# Side-chain swaps in a minibinder against a DUF4304 protein

The target was a DUF4304 domain-containing protein from Bacteroidota, and the sequence used may be just one domain of it.

Target sequence: MKKHRQIFDKIKELLSEQFGSDLNEYEEGAYLSIGESEIWISVDDSELTVGYGMNHKHYHYEYDDINEAVDKFFNLLTKKKRITEFYKGKYTYKNIAEIENSNGEFKELSTSLTWLFPYWRKTRSKTEIEPSLIDYSKIEKEILQIKNYAQQ

The binding site spanned strands and their adjoining loops, mixing acidic side chains with lysines and exposed hydrophobic residues. The binder was a helical minibinder of 67 residues.

Starting sequence: DFERAKERFLSRFAQFIQNPDEKPAAYFKNKYLEYKEKLSGEEFEELVEGLAEINPEAFEEFLRKVQ

Co-folded model of the target and the binder:
């Protein structure tokens, strides 16, 4: 079994323990998401993919640093996200997602745009904070164990 | 709660069909399946109507890929 799949299996075990029935499994267990959140992780024969809504990054088992994937995924789980949606009338045409860093500052995670919107209407925006799904301190040891395994 | 989730999903679908990339397709497929399982029949029908309203041809193509 390739290392990226072994890491995926360890993450799945941790998520099952922490989230229980809130863990969603699709694609025969190769795609995981949590509750109603936008956080997801998937695996195939060559890559581990970490995503938040439409924003995602692939990590190849041979050419990429799988520890980077582990860090990205657990940052998504344990950090606050700030979502700003922009409207023209009833149309949401722009979305900015940000993630809280260690200094408490929000840094851009993704920006998305659509081309179908009534450009003549007034722009409104709405910003919401998504809380962390789990405190880092609660799973710190498990995260470190997974990272140590990935380095082997 | 449903209305905001619906608007967000519809907006993201509209973005997806502008720049279709196979990689976001897994997100949409699995989120669509999640909604099919979790929403009431009426809520899900409303979501489906919204998706079809954005682009009927793109939505039909999406449905073929969900299979």
């Amino acid at each position: 079994m390739k290392k990226h799949r072994q890491i995926f299996d360890k993450i799945k075990e941790l998520l099952s323990e922490q989230f229980g029935s809130d863990l969603n499994e699709y694609e025969e267990g190769a795609y995981l998401s949590i509750g109603e959140s936008e956080i997801w992780i998937s695996v195939d024969d060559s890559e581990l993919t970490v995503g938040y809504g439409m924003n995602h990054k692939h990590y190849h088992y041979e050419y990429d640093d799988i520890n980077e994937a582990v860090d990205k995924f657990f940052n998504l789980l344990t950090k606050k996200k700030r979502i700003t949606e922009f409207y023209k009338g009833k149309y949401t045409y722009k979305n900015i997602a940000e993630i809280e860093n260690s200094n408490g500052e929000f840094k851009e995670l993704s920006t998305s745009l659509t081309w179908l919107f009534p450009y003549w209407r007034k722009t409104r925006s709405k910003t919401e904070i998504e809380p962390s799904l789990i405190d880092y301190s609660k799973i710190e040891k498990e995260i470190l164990q997974i990272k140590n395994y990935a380095q082997q | 709660d449903f209305e905001r989730a619906k608007e967000r999903f519809l907006s993201r679908f509209a973005q997806f069909i502008q720049n279709p990339d196979e990689k976001p397709a897994a997100y949409f497929k699995n989120k669509y399946l999640e909604y099919k399982e979790k929403l009431s029949g009426e809520e899900f029908e409303e979501l489906v109507e919204g998706l079809a309203e954005i682009n009927p041809e793109a939505f039909e193509e999406f449905l073929r890929k969900v299979q």

All structures and outcomes described here were predicted by a model, and none was measured. Each candidate was built on and compared with the template, meaning the best design up to that point.

## Candidate 1: Q18L/E34P

Binder Gln18, in helix 1, hydrogen-bonded to the backbone of target Trp115, while Glu34, in helix 2, only grazed the target around Asn24 and Gly35. The Q18L/E34P interaction was predicted to be far weaker than the template's. The model could not place this binder reliably. Proline may have disrupted helix 2, but the effects of the two swaps could not be separated.

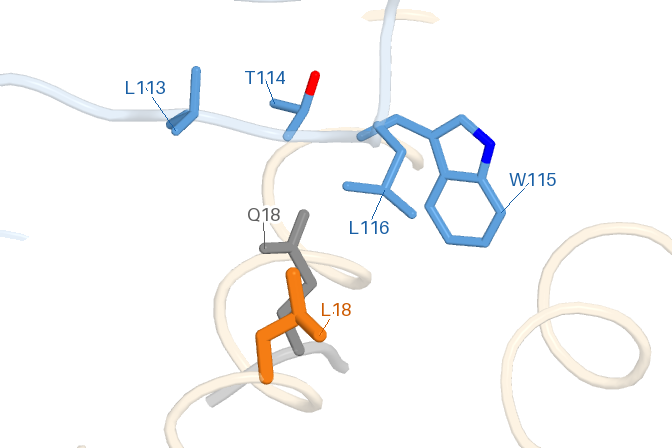
Q18L, with the old side chain in gray, the new one in orange, and target Leu113, Thr114, Trp115 and Leu116 in blue. These views use one predicted model apiece and draw its polar contacts as dashes; the discussion ignores those that don't recur across predictions.

## Candidate 2: Y27N

Binder Tyr27, in helix 2, lay against target Glu38, Trp40, Gly53 and Met54 and hydrogen-bonded to that glutamate. Y27N sharply lowered the predicted affinity. No dependable bound structure emerged, probably because a small amide could not cover the same surface as an aromatic ring.

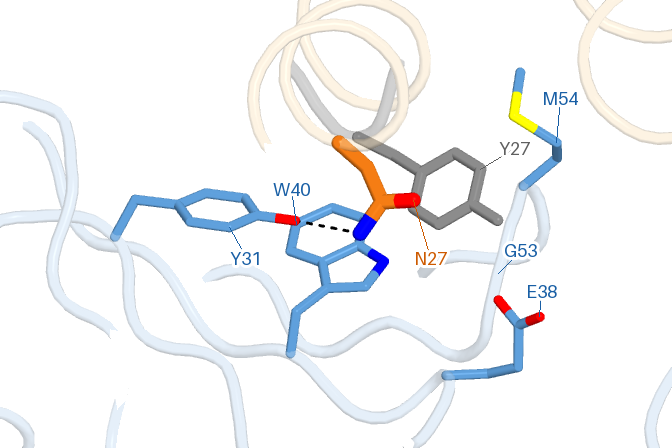
Y27N beside target Glu38, Trp40, Gly53 and Met54.

## Candidate 3: K31A

From helix 2, binder Lys31 hydrogen-bonded to the backbone of target loop residues Glu36 and Ser37. For K31A, the model reported impaired binding. The binder's placement became uncertain. A methyl side chain cannot donate hydrogen bonds, so the swap likely released the loop.

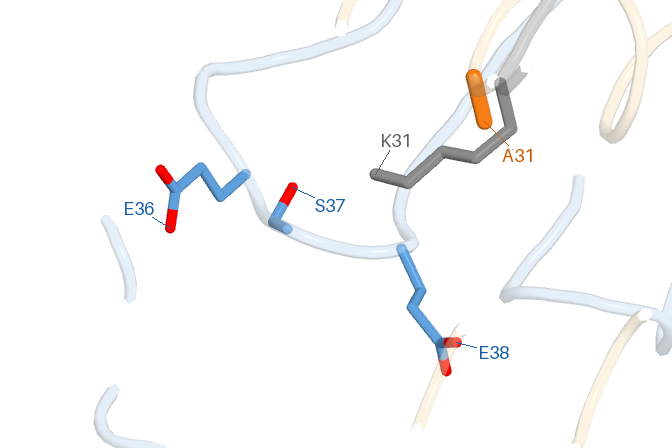
K31A near target Glu36, Ser37 and Glu38.

## Candidate 4: K31N

Asparagine next replaced binder Lys31, the link to the backbone of target Glu36 and Ser37. The modelled interaction lost strength against the template, and its geometry was unresolved. Asparagine can donate hydrogen bonds, so the missing ingredient was perhaps lysine's reach or charge.

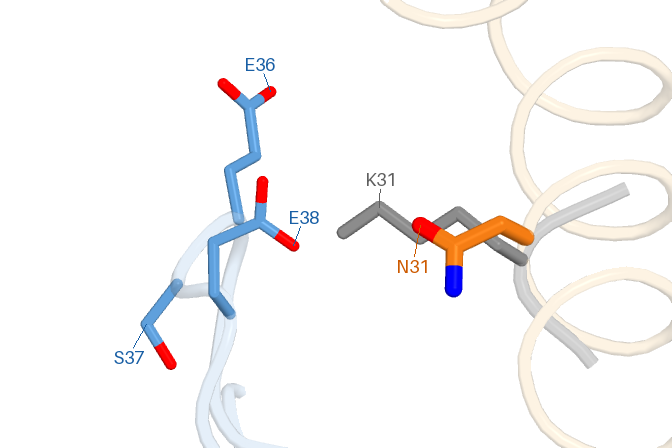
K31N with target Glu36, Ser37 and Glu38.

## Candidate 5: Y27G

This swap removed the whole side chain of binder Tyr27, which had covered target Glu38, Trp40, Gly53 and Met54. It cut the computed affinity severely. The model found no convincing arrangement for the pair. Besides leaving that patch bare, flexible glycine may have destabilized helix 2.

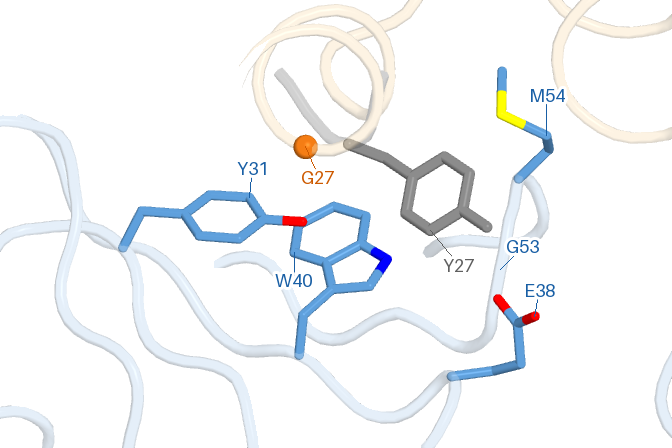
Y27G facing target Glu38, Trp40, Gly53 and Met54.

## Candidate 6: Q15I

Binder Gln15, in helix 1, touched target Met54, Ser112, Leu113 and Thr114, with a hydrogen bond to the serine. The prediction for Q15I was essentially unaltered binding, so the template stood. Ile15 rested on target Met54, Lys94 and Ser112, and binder Glu7 and Arg8 gained salt bridges to target Lys126 and Glu130, respectively. The gains may have balanced the lost hydrogen bond.

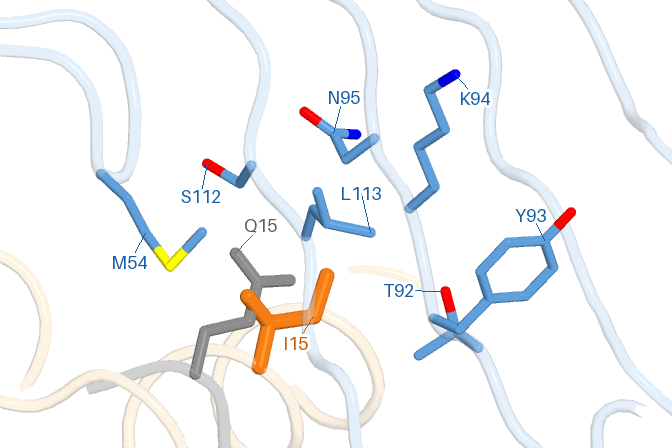
Q15I among target Met54, Lys94, Ser112 and Leu113.

## Candidate 7: K31H

Histidine took the place of binder Lys31 and its hydrogen bonds to the backbone of target Glu36 and Ser37. The interaction was computed to be weaker than the template's, with no trustworthy placement. Histidine is shorter than lysine and mostly neutral, so all three replacements suggested that this acidic loop suited a long, positive side chain.

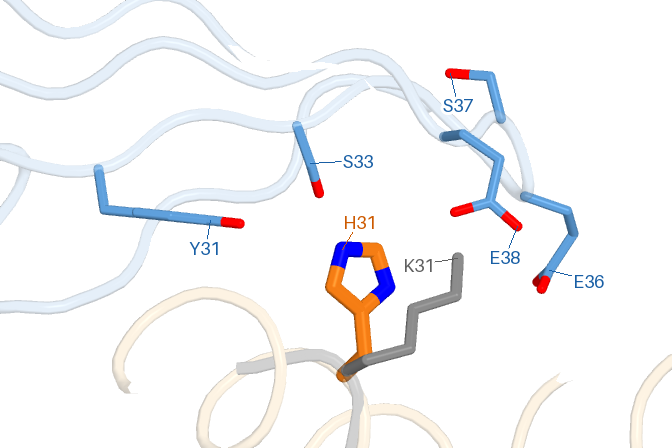
K31H alongside target Glu36, Ser37 and Glu38.

## Candidate 8: E34F

Binder Glu34, in helix 2, made only glancing contact with target Asn24, Tyr26, Ser33, Gly35 and Glu36. E34F greatly raised the predicted affinity, and this candidate became the template.

Phe34 settled against target Asn24, Gly35 and Glu36. Elsewhere, binder Pro24 met target Trp40 and binder Lys31 formed a salt bridge with target Glu38, while binder Lys38 lost its hydrogen bond to target Asn24. Glycine leaves its backbone accessible to a flat ring, so better packing probably helped, as may the removal of a negative charge near target Glu36.

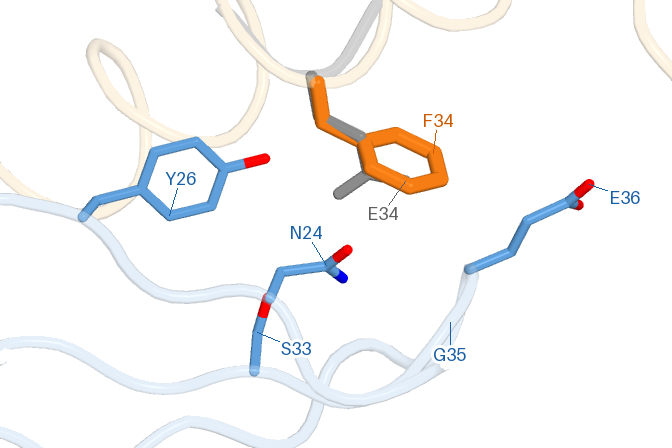
E34F beside target Asn24, Tyr26, Gly35 and Glu36.

## Candidate 9: Y27L/N30W

Both swaps fell in helix 2. Binder Tyr27 contacted target Glu38, Trp40 and Gly53, while binder Asn30 sat against target Tyr26 and Tyr31 and hydrogen-bonded to target Glu27. The model returned severely impaired binding and could not settle on a complex. Leucine may have been a poor substitute for the ring, or tryptophan too bulky, but neither swap was tested alone.

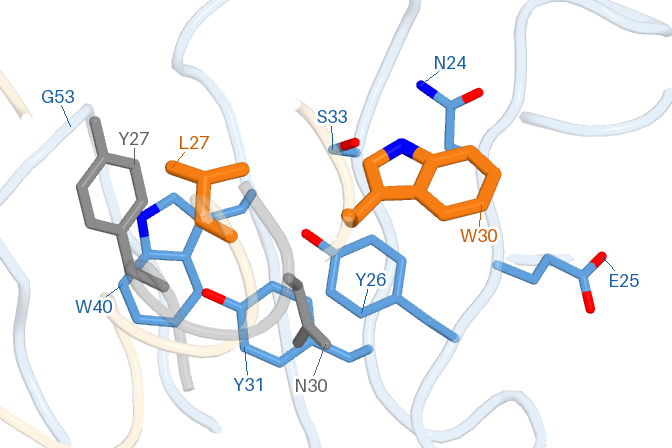
Y27L/N30W with target Tyr26, Tyr31, Trp40 and Gly53.

## Candidate 10: P24S

Binder Pro24, early in helix 2, leaned on target Trp40, Met54 and His56. With P24S, the predicted interaction kept about the strength of the template, which was retained. Ser24 only brushed target Met54 and His56. However, binder Asp21 gained a hydrogen bond to target His56, and binder Lys23 formed a salt bridge with target Asp44 and touched target Thr49, plausibly compensating.

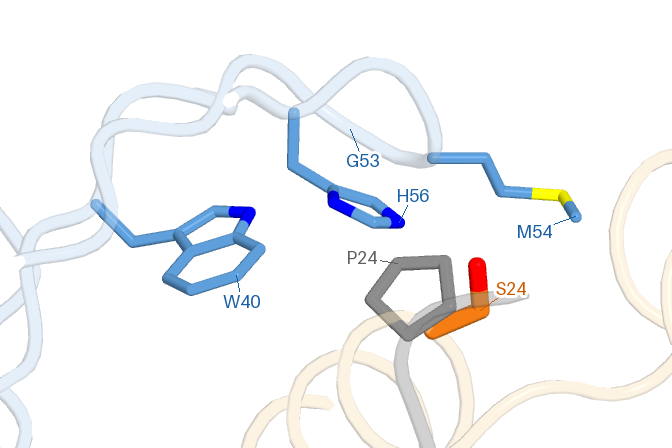
P24S near target Trp40, Met54 and His56.

## Candidate 11: N30Y

Binder Asn30 lay against target Tyr26 and Tyr31 and hydrogen-bonded to target Glu27. N30Y lowered the expected affinity. Tyr30 kept those partners and a hydrogen bond, but binder Leu33 lost its contact with target Tyr26. The larger ring may have crowded its neighbor, although the contacts explained the result only partly.

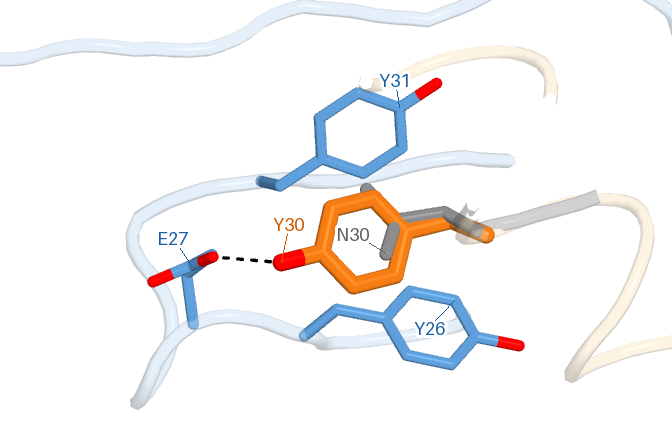
N30Y among target Tyr26, Glu27 and Tyr31.

## Candidate 12: S11V

Binder Ser11, in helix 1, hydrogen-bonded to the backbone of target Thr92. Modelling S11V gave roughly unchanged binding, and the swap was not kept. Val11 lacked that bond and scarcely reached target Thr92 and Thr114. The bond apparently added little, as often happens when water can make an equivalent one.

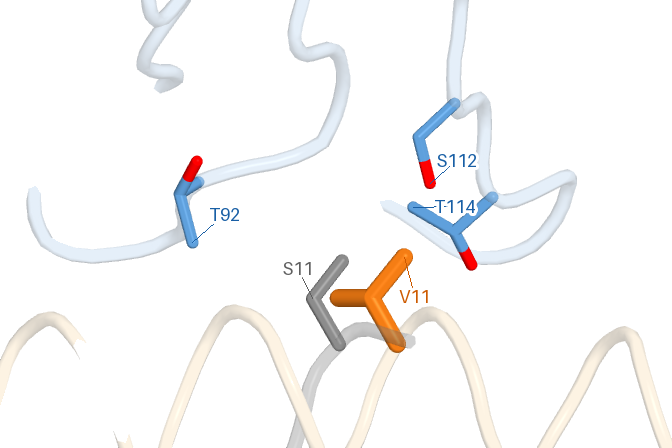
S11V next to target Thr92, Ser112 and Thr114.

## Candidate 13: F34Q

Glutamine replaced the ring of binder Phe34, which rested on target Asn24, Gly35 and Glu36. The computed interaction lost strength against the template. Gln34 hydrogen-bonded to the backbone of target Gly35, and binder Lys38 regained its bond to target Asn24. These polar links seemed to be worth less than the ring's packing. Because glutamine is neutral, charge removal was unlikely to explain all of phenylalanine's advantage.

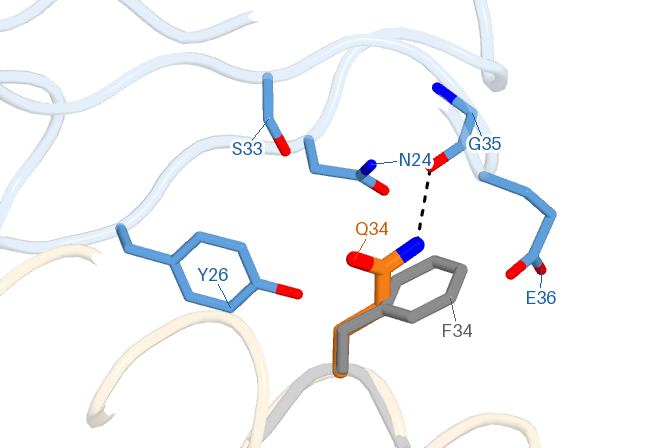
F34Q facing target Asn24, Tyr26, Gly35 and Glu36.

## Candidate 14: Y27N

Y27N was tried again, now with Phe34 in the binder and Tyr27 still contacting target Glu38, Trp40 and Gly53. The swap steeply reduced the predicted affinity.

This time the complex could be interpreted. Asn27 touched target Trp40 and hydrogen-bonded to target Tyr31 and the Gly53 backbone. Binder Arg8, Gln18 and Lys23 gained contacts, but binder Pro24, Ala26 and Phe28 parted from target Trp40, Tyr31 and Met54, respectively. The ring therefore appeared to help seat this stretch of helix 2.

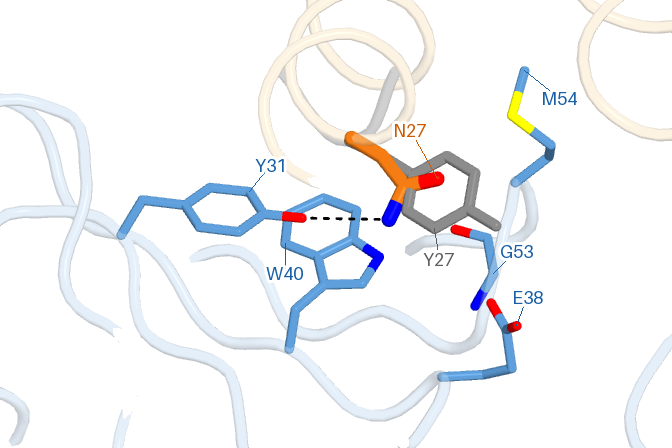
Y27N with target Tyr31, Glu38, Trp40 and Gly53.

## Candidate 15: F16L

Binder Phe16, in helix 1, had no consistent contact with the target. For F16L, the model reported improved binding, and the swap joined E34F in the template.

Leu16 nestled against target Met54. Binder Arg4 gained packing against target Glu128, and binder Lys23 formed a salt bridge with target Asp44 and touched target His56. Binder Pro24, Ala26 and Phe28 lost the same contacts as in the previous candidate, so those losses alone could not explain that earlier drop. Leucine probably fitted the flexible, nonpolar methionine better, letting the binder shift.

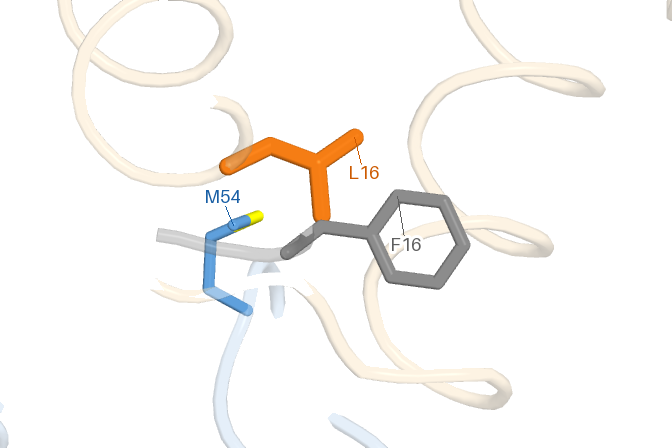
F16L beside target Met54.

## Candidate 16: R12Y

Binder Arg12, in helix 1, formed salt bridges with target Glu38 and Glu85 and lay along target Met54. The R12Y interaction was predicted to be about as strong as that of the template, which stayed. Tyr12 kept only the methionine contact, which binder Gln15 lost. The salt bridges evidently offered little net benefit, perhaps because stripping water from charges is costly.

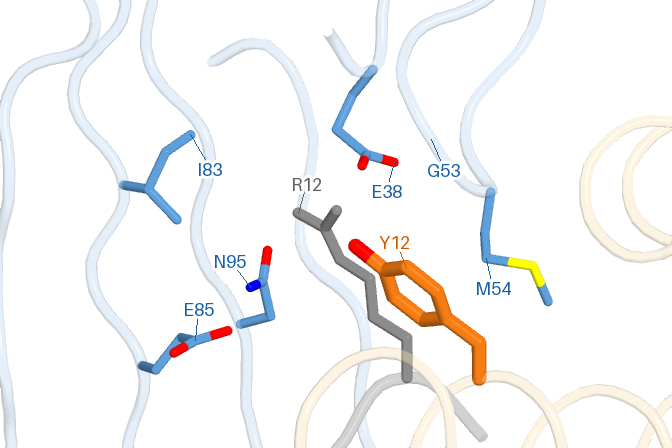
R12Y near target Glu38, Met54 and Glu85.

## Candidate 17: E7R/R12Q

In helix 1, binder Glu7 formed salt bridges with target Arg124 and Lys126, while binder Arg12 paired with target Glu38 and Glu85 and touched Met54. E7R/R12Q raised the computed affinity, and both swaps entered the template.

Arg7 took over the salt bridge to target Glu85 and lay against target Tyr87 and Lys90. Gln12 hydrogen-bonded to target Glu38 and kept the Met54 contact, though binder Gln15 lost its own. Binder Arg8 gained packing with target Glu38 and a salt bridge to Glu130, and binder Glu53, in helix 3, paired with target Lys90. Relocating the positive charge may have matched the target's glutamates better, but neither swap could be credited alone.

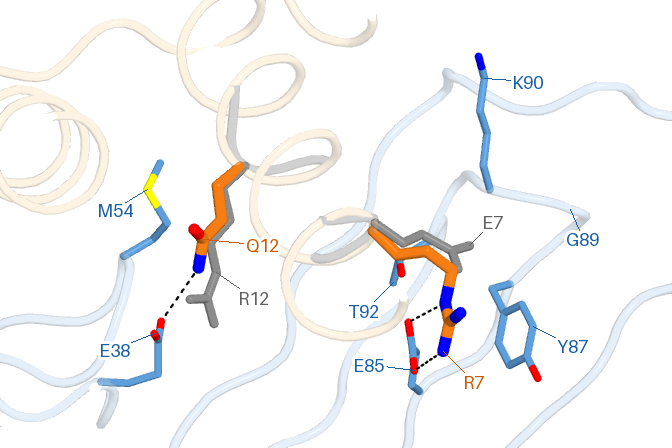
E7R/R12Q, with the old binder laid onto the new pose, near target Glu38, Met54, Glu85, Tyr87 and Lys90.

## Candidate 18: R8K

Binder Arg8, in helix 1, formed salt bridges with target Glu38 and Glu130. The prediction for R8K was much the same binding, so arginine stayed. Lys8 bridged only to target Glu38, and the hydrogen bonds from binder Gln15 to target Ser112 and from binder Glu53 to target Tyr91 disappeared. A positive charge near that glutamate may have been sufficient.

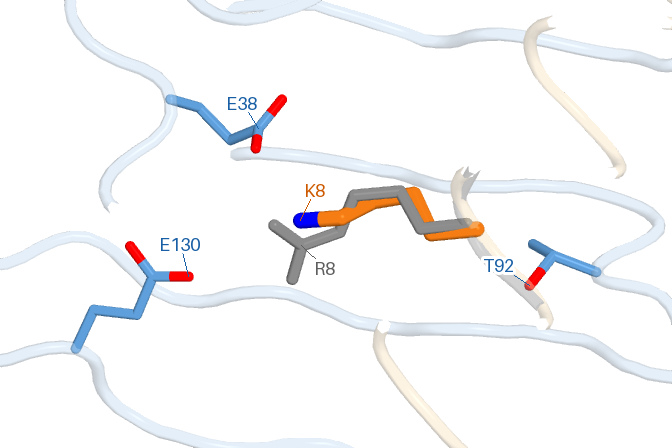
R8K with target Glu38, Thr92 and Glu130.

## Candidate 19: Y27F/L33F

In helix 2, binder Tyr27 hydrogen-bonded to target Glu38 and covered it along with Trp40, Gly53 and Met54, while binder Leu33 touched target Tyr26. The modelled Y27F/L33F interaction roughly kept the template's strength, and neither swap was carried forward.

Phe27 preserved the packing without the hydrogen bond, and Phe33 only skimmed target Tyr26. Binder Lys31 lost its salt bridge to target Glu38, while binder Gln15 and Gln18 regained contacts with target Met54 and Trp115, respectively. The ring at position 27 seemed to matter more than its hydroxyl, though the second swap could have masked a cost.

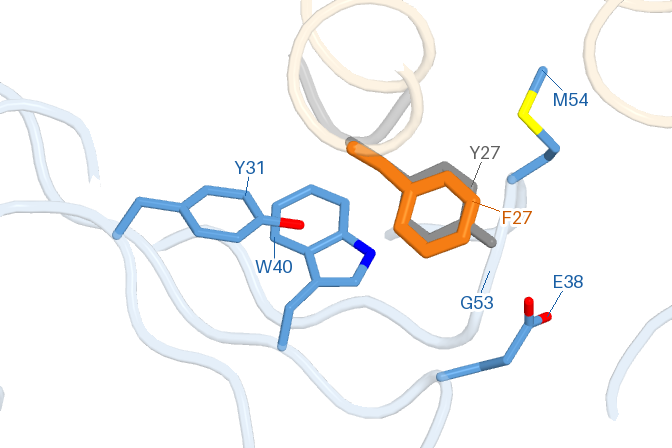
Y27F against target Glu38, Trp40, Gly53 and Met54.

## The final design

Candidate 17 was the best of the series. It carried E7R/R12Q/F16L/E34F and was predicted to bind far better than the starting design, with a confidently modelled interface.

Final sequence: DFERAKRRFLSQFAQLIQNPDEKPAAYFKNKYLFYKEKLSGEEFEELVEGLAEINPEAFEEFLRKVQ

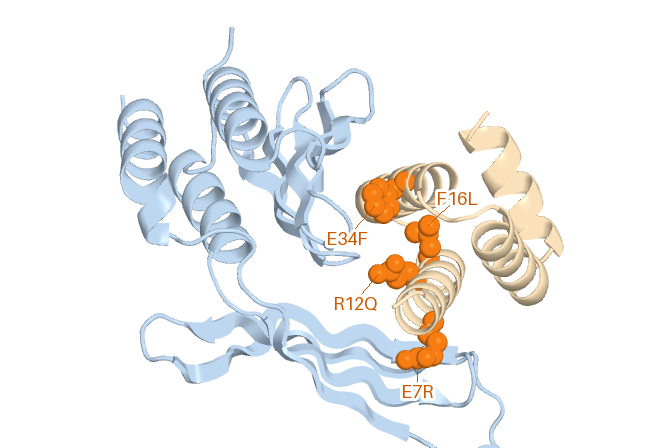
The whole final complex, with the target in pale blue, the binder in pale orange and the side chains that differ from the start as orange spheres.

## What this target wants from a binder

On binder helix 2, the predictions favored an aromatic ring at position 27 over target Trp40 and Gly53, and phenylalanine at 34 against target Asn24, Gly35 and Glu36. Between them, they preferred compact asparagine at 30 and long, positive lysine at 31 to reach the acidic loop's backbone.

On helix 1, they favored leucine at 16 against target Met54, and the binder pair Arg7 and Gln12 facing target Glu85 and Glu38. Binder position 8 accepted lysine as well as arginine, and positions 11, 12, 15 and 24 tolerated the single swaps tried.

The predictions argued against small side chains at binder position 27, shorter neutral ones at 31, a bulky ring at 30, and glutamate or glutamine at 34. Proline at 34 was also suspect, though never tested alone. At both aromatic positions, they valued close packing above the hydrogen bonds that a polar replacement offered.